The starting design was a 71-residue minibinder against 6,7-dimethyl-8-ribityllumazine synthase from Parvularculaceae, an enzyme of riboflavin biosynthesis.

Target sequence: MRSDALQQADDGAHDGHGLRVAVVQTRWNEEIIAMLRDACLATLREQGVKKIDTLTIPGAYEFPLTCQALGQSGKYDAVIAIGCVIRGDTPHFDYVAGEAARGITDAALATGVPVIFGVLTVNTHEQAESRANPVKDNKGREFALAAIEMANLITTIKEA

Starting binder: MKEFDNFDEFFDYTFEKFIDDLSAVMTLFQLLIVGVTEPEQPIYDKNDELVLLKLRKEGDKIIATFKKIER

Folding the sequences together gives this model.
Amino acid sequence: MRSDALQQADDGAHDGHGLRVAVVQTRWNEEIIAMLRDACLATLREQGVKKIDTLTIPGAYEFPLTCQALGQSGKYDAVIAIGCVIRGDTPHFDYVAGEAARGITDAALATGVPVIFGVLTVNTHEQAESRANPVKDNKGREFALAAIEMANLITTIKEA
Amino acid sequence: MKEFDNFDEFFDYTFEKFIDDLSAVMTLFQLLIVGVTEPEQPIYDKNDELVLLKLRKEGDKIIATFKKIER
């Protein structure tokens, strides 16, 4: 059993039809990021999401402002932040990962638009590859499914 | 069982323990915040072992239960 939240899930939890999604990726670790992004985009399309906008930012430091701007725009039902920070390759690993996670949380709460923390935080390149690889952990798919589930849940709550 | 007063305390505690599945932890926290009563899911800890993480709110506090899963 993976990271899906089953308490509120039903047959439509991952139905992406009608959703508008922004996918923001970092520039670093391009091979890992490409695997995450490609799996994420493929999964979004597979689930029926037709409006998908992509952006590239320099690094994880830029997630808080970027994700908040996207959420405030009124154009998206979910934002997916895709990145990869590897201990030893990224100076100040704890600070970068922590600032991105806190900033993404702040952006989601401030805008009411879910922002998925799709940033790998690992100790080695082999771990990052294993998480991103579509025939291994395929985390990009999990990020896309989480985005759809959260967007649908928020819509349900707002219409209640 | 562990109590946290806010997101920062929850994040500081879980960051070191669940570094390899932080995205799942963050998603579970967001579900709690939007009103899911007791969201739970298995997550990987830093030793690649599965832990069932379950969250609930008690007033303004976040209550987390961690249970190892044998597979």

All structures and outcomes described here came from computational prediction, and none was measured.

The binder's first helix laid F7, F11 and F15 along the target helix running from D94 to T105, while its D8 and D12 formed salt bridges with target R102. In the following loop, binder I19 touched target F93 and T121, and binder D20 and D21 paired with target R131 and K139. The second helix set L22, S23 and M26 against target F117, and Q30, L31 and V34 against target M150. Beyond it, binder P42 and Y44 met target R2.

Each candidate was compared with the reference, the best design so far, which at first was the starting design.

## Candidate 1

Q30G+Q41K made predicted binding much weaker. Binder Q30 had hydrogen-bonded to the backbone of target V115 and rested on M150, while binder Q41 only grazed the target's N-terminal tail. Glycine removes a side chain and tends to destabilize helices, but the candidate had no reliable pose, and neither swap could be singled out.

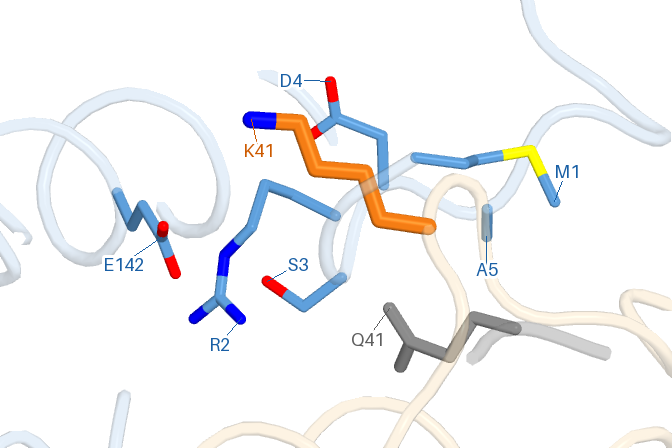
Q41K laid onto the earlier design's pose near target S3, D4 and A5, with the old side chain gray, the new one orange and target residues blue. Each close-up shows one of several predicted models, with close polar atoms joined by dashes; the description keeps to bonds found in a majority of the models.

## Candidate 2

With F7Y+I19T+Q41N, predicted affinity fell. Binder F7 had lain against target R102 and T105, and binder I19 against F93. Both swaps added a hydroxyl to a nonpolar contact, but the model could not place this binder confidently, so the cause stayed open.

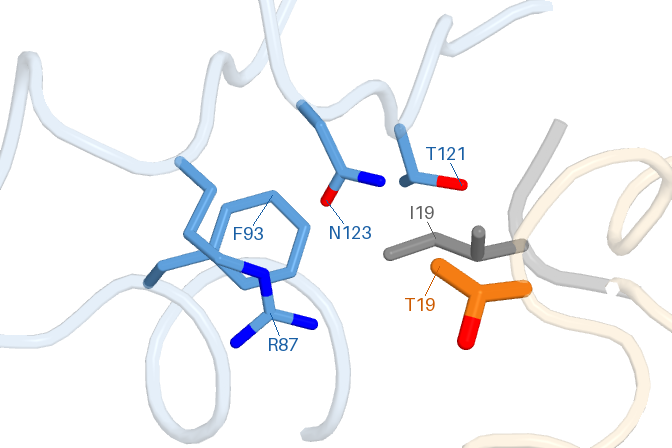
I19T beside target R87, F93 and T121.

## Candidate 3

Q30L left predicted binding about the same, and the reference stood. Leucine gave up the hydrogen bond to target V115 but kept the contact with M150. This suggested that the bond was dispensable when a helix-friendly, nonpolar side chain filled the space.

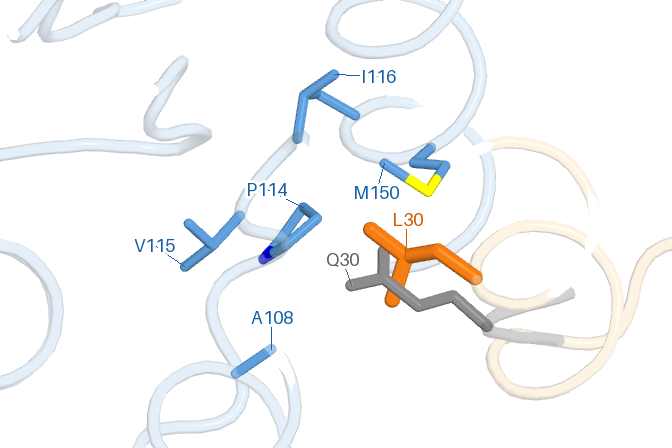
Q30L among target A108, V115 and M150.

## Candidate 4

Predicted binding was weaker for I19Q+L31I+E40K. The swaps put a polar amide where the binder had met target F93, a beta-branched residue in the helix facing target M150, and a reversed charge at a position that only brushed target A5. Without a dependable pose, their effects could not be separated.

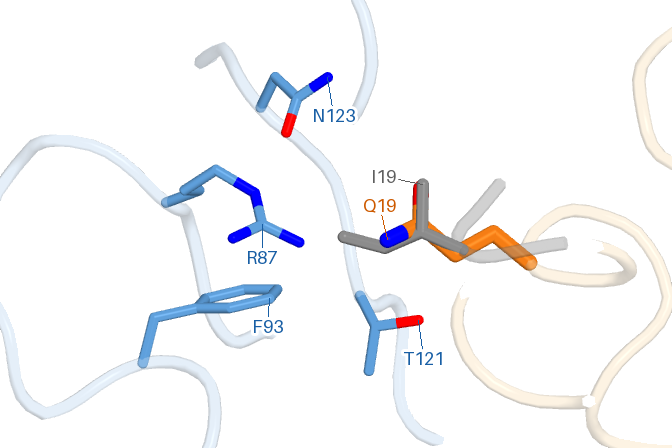
I19Q near target F93, T121 and N123.

## Candidate 5

F7W+D8M+Q30D lowered predicted affinity. Methionine could not replace binder D8's salt bridge to target R102, tryptophan added bulk at binder position 7, and aspartate brought a charge to the position beside target M150. Any of these might have hurt, and the binder's placement was too uncertain to tell.

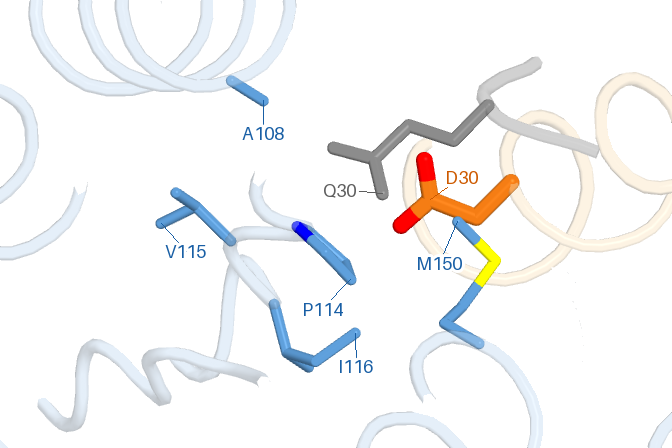
Q30D with target V115, I116 and M150.

## Candidate 6

For P39I+Q41F, predicted affinity dropped. Binder P39 had made no lasting contact with the target, and Q41 very little, so the old contacts did not explain the result. No trustworthy pose emerged to show new ones.

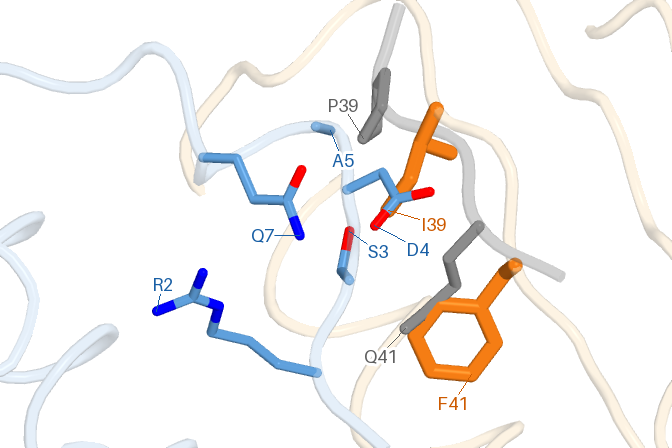
Q41F and P39I near target R2, D4, A5 and Q7.

## Candidate 7

F7D+L22I+P42L gave weaker predicted binding and no settled pose. All the swaps altered packing residues: binder F7 on target R102 and T105, L22 on target F117 and T121, and P42 on target R2. Even isoleucine, an isomer of leucine, fills space differently, though its share of the loss was unknown.

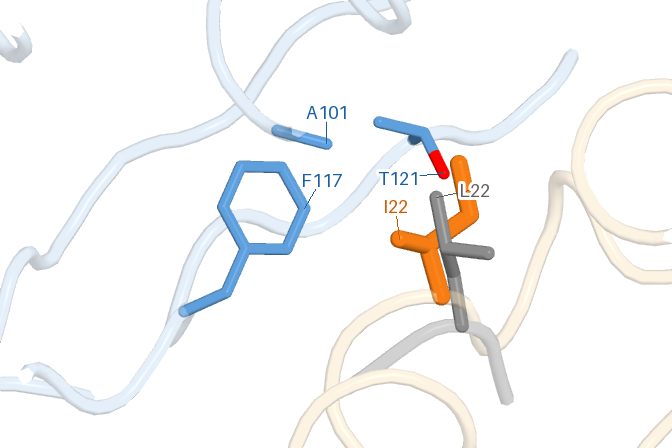
L22I facing target A101, F117 and T121.

## Candidate 8

L31Y raised predicted affinity and became the reference. Leucine had rested on target M150. Tyrosine kept that contact, extended it to L153 and hydrogen-bonded to E149. As a lone swap it earned the credit, probably because this site offered a nonpolar surface with an acid at its edge, suiting a long side chain with a polar tip. The gain came even though binder E16 now sat near the like charge of target D94.

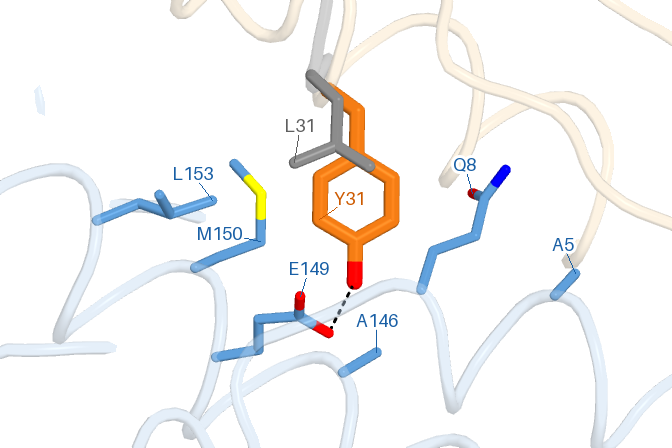
L31Y against target E149, M150 and L153.

## Candidate 9

Predicted affinity hardly moved with M26L, which was set aside. Leucine covered target A101 and F117 just as methionine had, so either nonpolar shape seemed to serve. Elsewhere, binder E16 moved away from target D94, and binder I19 lost its packing on target T121.

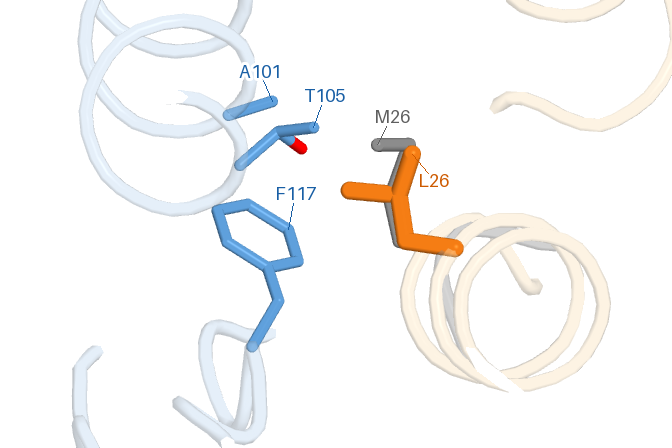
M26L beside target A101, T105 and F117.

## Candidate 10

T27V made no real difference to predicted binding, and the reference was unchanged. Valine resembles threonine in shape, with a methyl in place of the hydroxyl, and both only skimmed target I116 and A146. The close approach of binder E16 to target D94 disappeared, as did the contact of binder V34 with target M150.

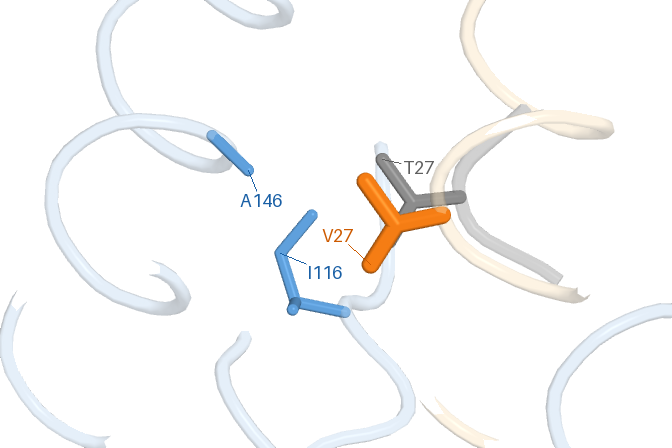
T27V near target I116 and A146.

## Candidate 11

With F7D+E40N, predicted affinity fell sharply. Binder E40 had scarcely reached the target, whereas F7 had packed against target R102 and T105. Aspartate at position 7 had now appeared in two weakened candidates, which made it suspect, but it was never tried alone and this complex could not be modelled with confidence.

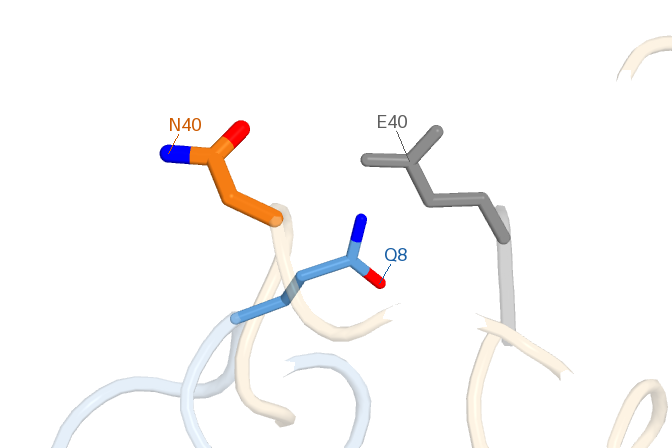
E40N laid onto the earlier design's pose, near target Q8.

## Candidate 12

I19P+D20T+Q41N weakened predicted binding. In the reference, binder I19 packed on target F93 and T121 and made a backbone hydrogen bond to T121, D20 lay loosely near target R131, and Q41 touched target A5. Proline restricts the backbone and lacks an amide hydrogen, so it may have disturbed the loop, but no firm pose was available to check this.

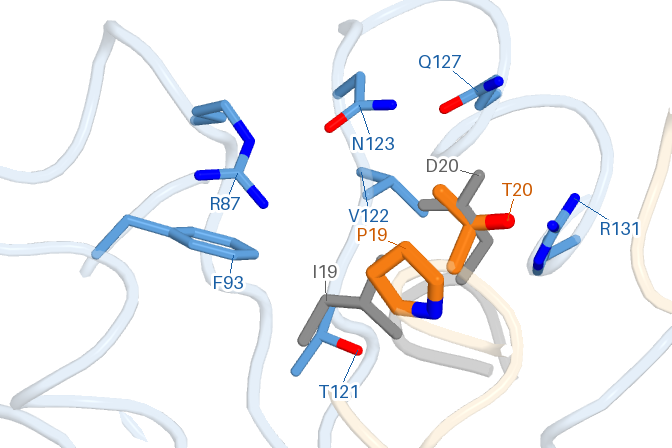
D20T and I19P near target F93, T121, Q127 and R131.

## Candidate 13

Predicted binding was stronger with T27V+Q30L+Y31K, and this candidate became the reference. Binder K31 replaced tyrosine's hydrogen bond to target E149 with a salt bridge, keeping the packing on M150 but not L153. Binder V27 now reached M150, while L30 lost the bond to target V115 and made only light contacts. Binder S23 also gained a hydrogen bond to the backbone of target F117.

T27V and Q30L had each been neutral alone in earlier references. That made lysine, with its nonpolar stem and charged tip, a plausible contributor, although the swaps may have depended on each other.

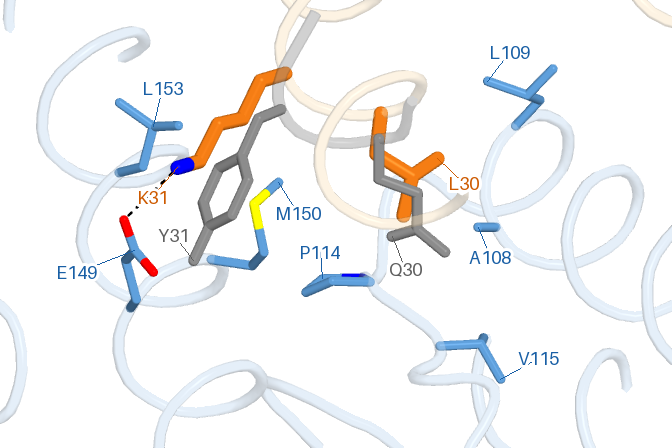
Y31K and Q30L with target V115, E149, M150 and L153.

## Candidate 14

P42Y+I43W caused a large fall in predicted affinity. Binder P42 had packed on target L6 and made a backbone hydrogen bond to R2, but tyrosine kept neither and only brushed Q7. Position 43 had no stable target contact before or after. A lost hold on the target's tail may have contributed, as may strain from bulky rings in the binder's strand.

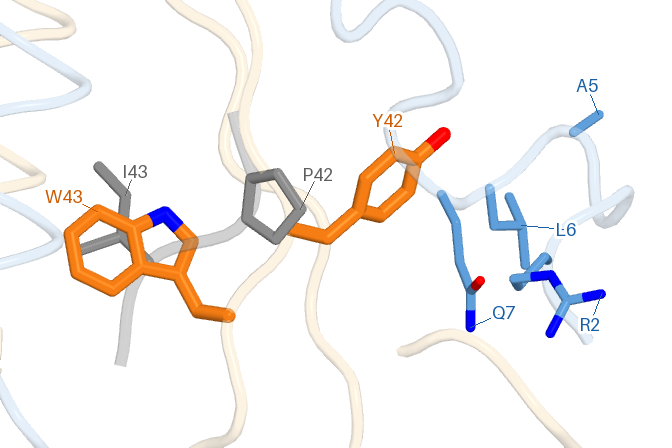
P42Y and I43W beside target R2, L6 and Q7.

## Candidate 15

F7Q+I19T+Y44V left predicted affinity roughly level and was not carried forward. Binder Q7 only grazed the target, T19 kept the backbone bond to target T121 but lost the packing, and V44 let go of target M1 and R2.

The pose shifted, with binder F11 moving from target G98 and A101 to T105, and binder F15 and M26 gaining contact with A101. This repacking may have offset the losses. Evidently the original side chains at 7, 19 and 44 were not indispensable here.

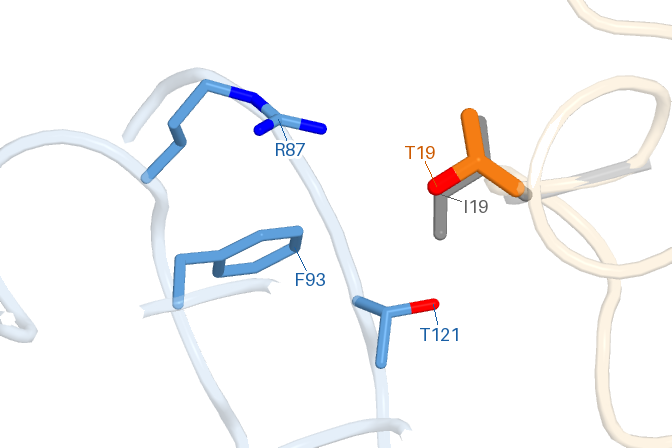
I19T next to target R87, F93 and T121.

## Candidate 16

D12W+M26N+V27M reduced predicted affinity, despite new contacts. Binder W12 traded the salt bridge to target R102 for packing on G98. Binder N26 stayed against target F117 and hydrogen-bonded to T105, and M27 spread over target A146, E149 and M150. Binder S23 lost its bond to the F117 backbone. The missing polar links, or an amide on the nonpolar F117 surface, may have outweighed the additions.

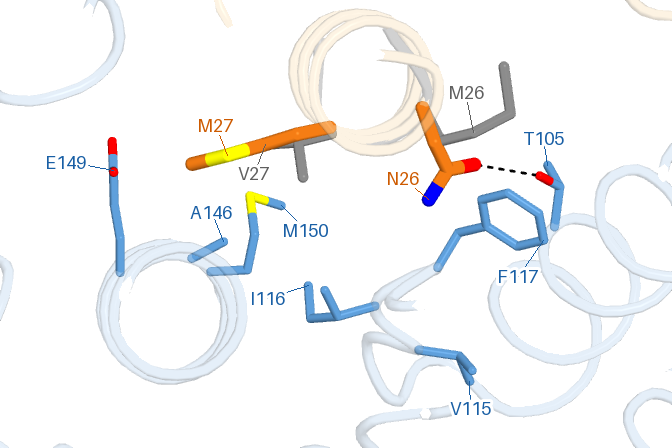
V27M and M26N with target T105, F117, A146 and M150.

## Candidate 17

With M26L+F29Y, predicted binding was much stronger, and the candidate became the reference. Binder L26 packed on target A101 as well as F117, where methionine in the preceding reference had packed only on F117. Binder Y29 lay on target T105, as phenylalanine had. Binder L30 settled onto target A108, while binder F7 left R102.

Closer seating of the second helix may have helped, but these modest changes did not fully explain so large a gain. M26L had been neutral in an earlier reference and F29Y was never tried alone, so the credit belonged to the pair.

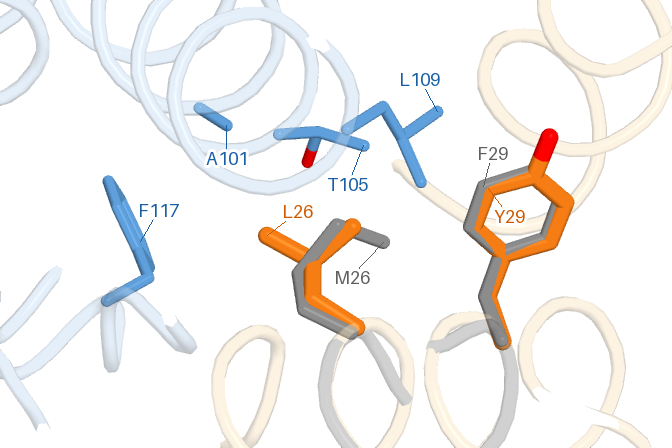
M26L and F29Y against target A101, T105, L109 and F117.

## What the predictions favored

The best design overall was candidate 17, which differed from the start by M26L+T27V+F29Y+Q30L+L31K. It had a confidently modelled interface and much stronger predicted binding than the starting design.

Its sequence: MKEFDNFDEFFDYTFEKFIDDLSAVLVLYLKLIVGVTEPEQPIYDKNDELVLLKLRKEGDKIIATFKKIER

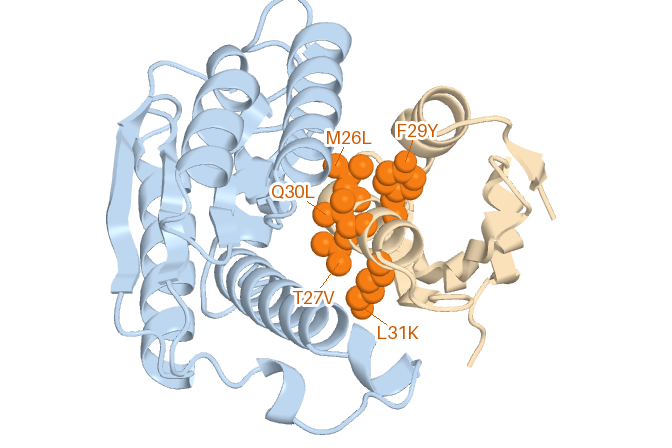
The whole final complex, with the target pale blue, the binder pale orange and side chains that differ from the start as orange spheres.

All the retained swaps lay in the binder's second helix. There the predictions favored nonpolar side chains on nonpolar target surface: leucines at 22 and 26 over target F117, valine at 27 on M150, and leucine at 30 on A108. Binder position 29 held an aromatic ring on target T105, and the small S23 bonded to the F117 backbone. The clearest preference was at binder position 31, for a long side chain able to cross target M150 and offer a hydrogen bond or positive charge to E149.

Around that helix, the best design kept aromatic F11 and F15 on the target's D94 to R102 stretch, and acids facing the target's basic residues: D8 and D12 to R102, D20 and D48 to R131, and D21 to K139. Binder I19 held its backbone bond to target T121, and P42 packed on the target's tail. These features were retained, though never tested singly.

The evidence on what to avoid came only from combined swaps. The predictions disfavored candidates that removed the acid at binder position 8 or 12, or put aspartate at 7, proline at 19, asparagine at 26, glycine or aspartate at 30, or bulky aromatics at 42 and 43. Every candidate that altered binder positions 39 to 43 had weaker predicted binding, so even that lightly contacting stretch was best left alone.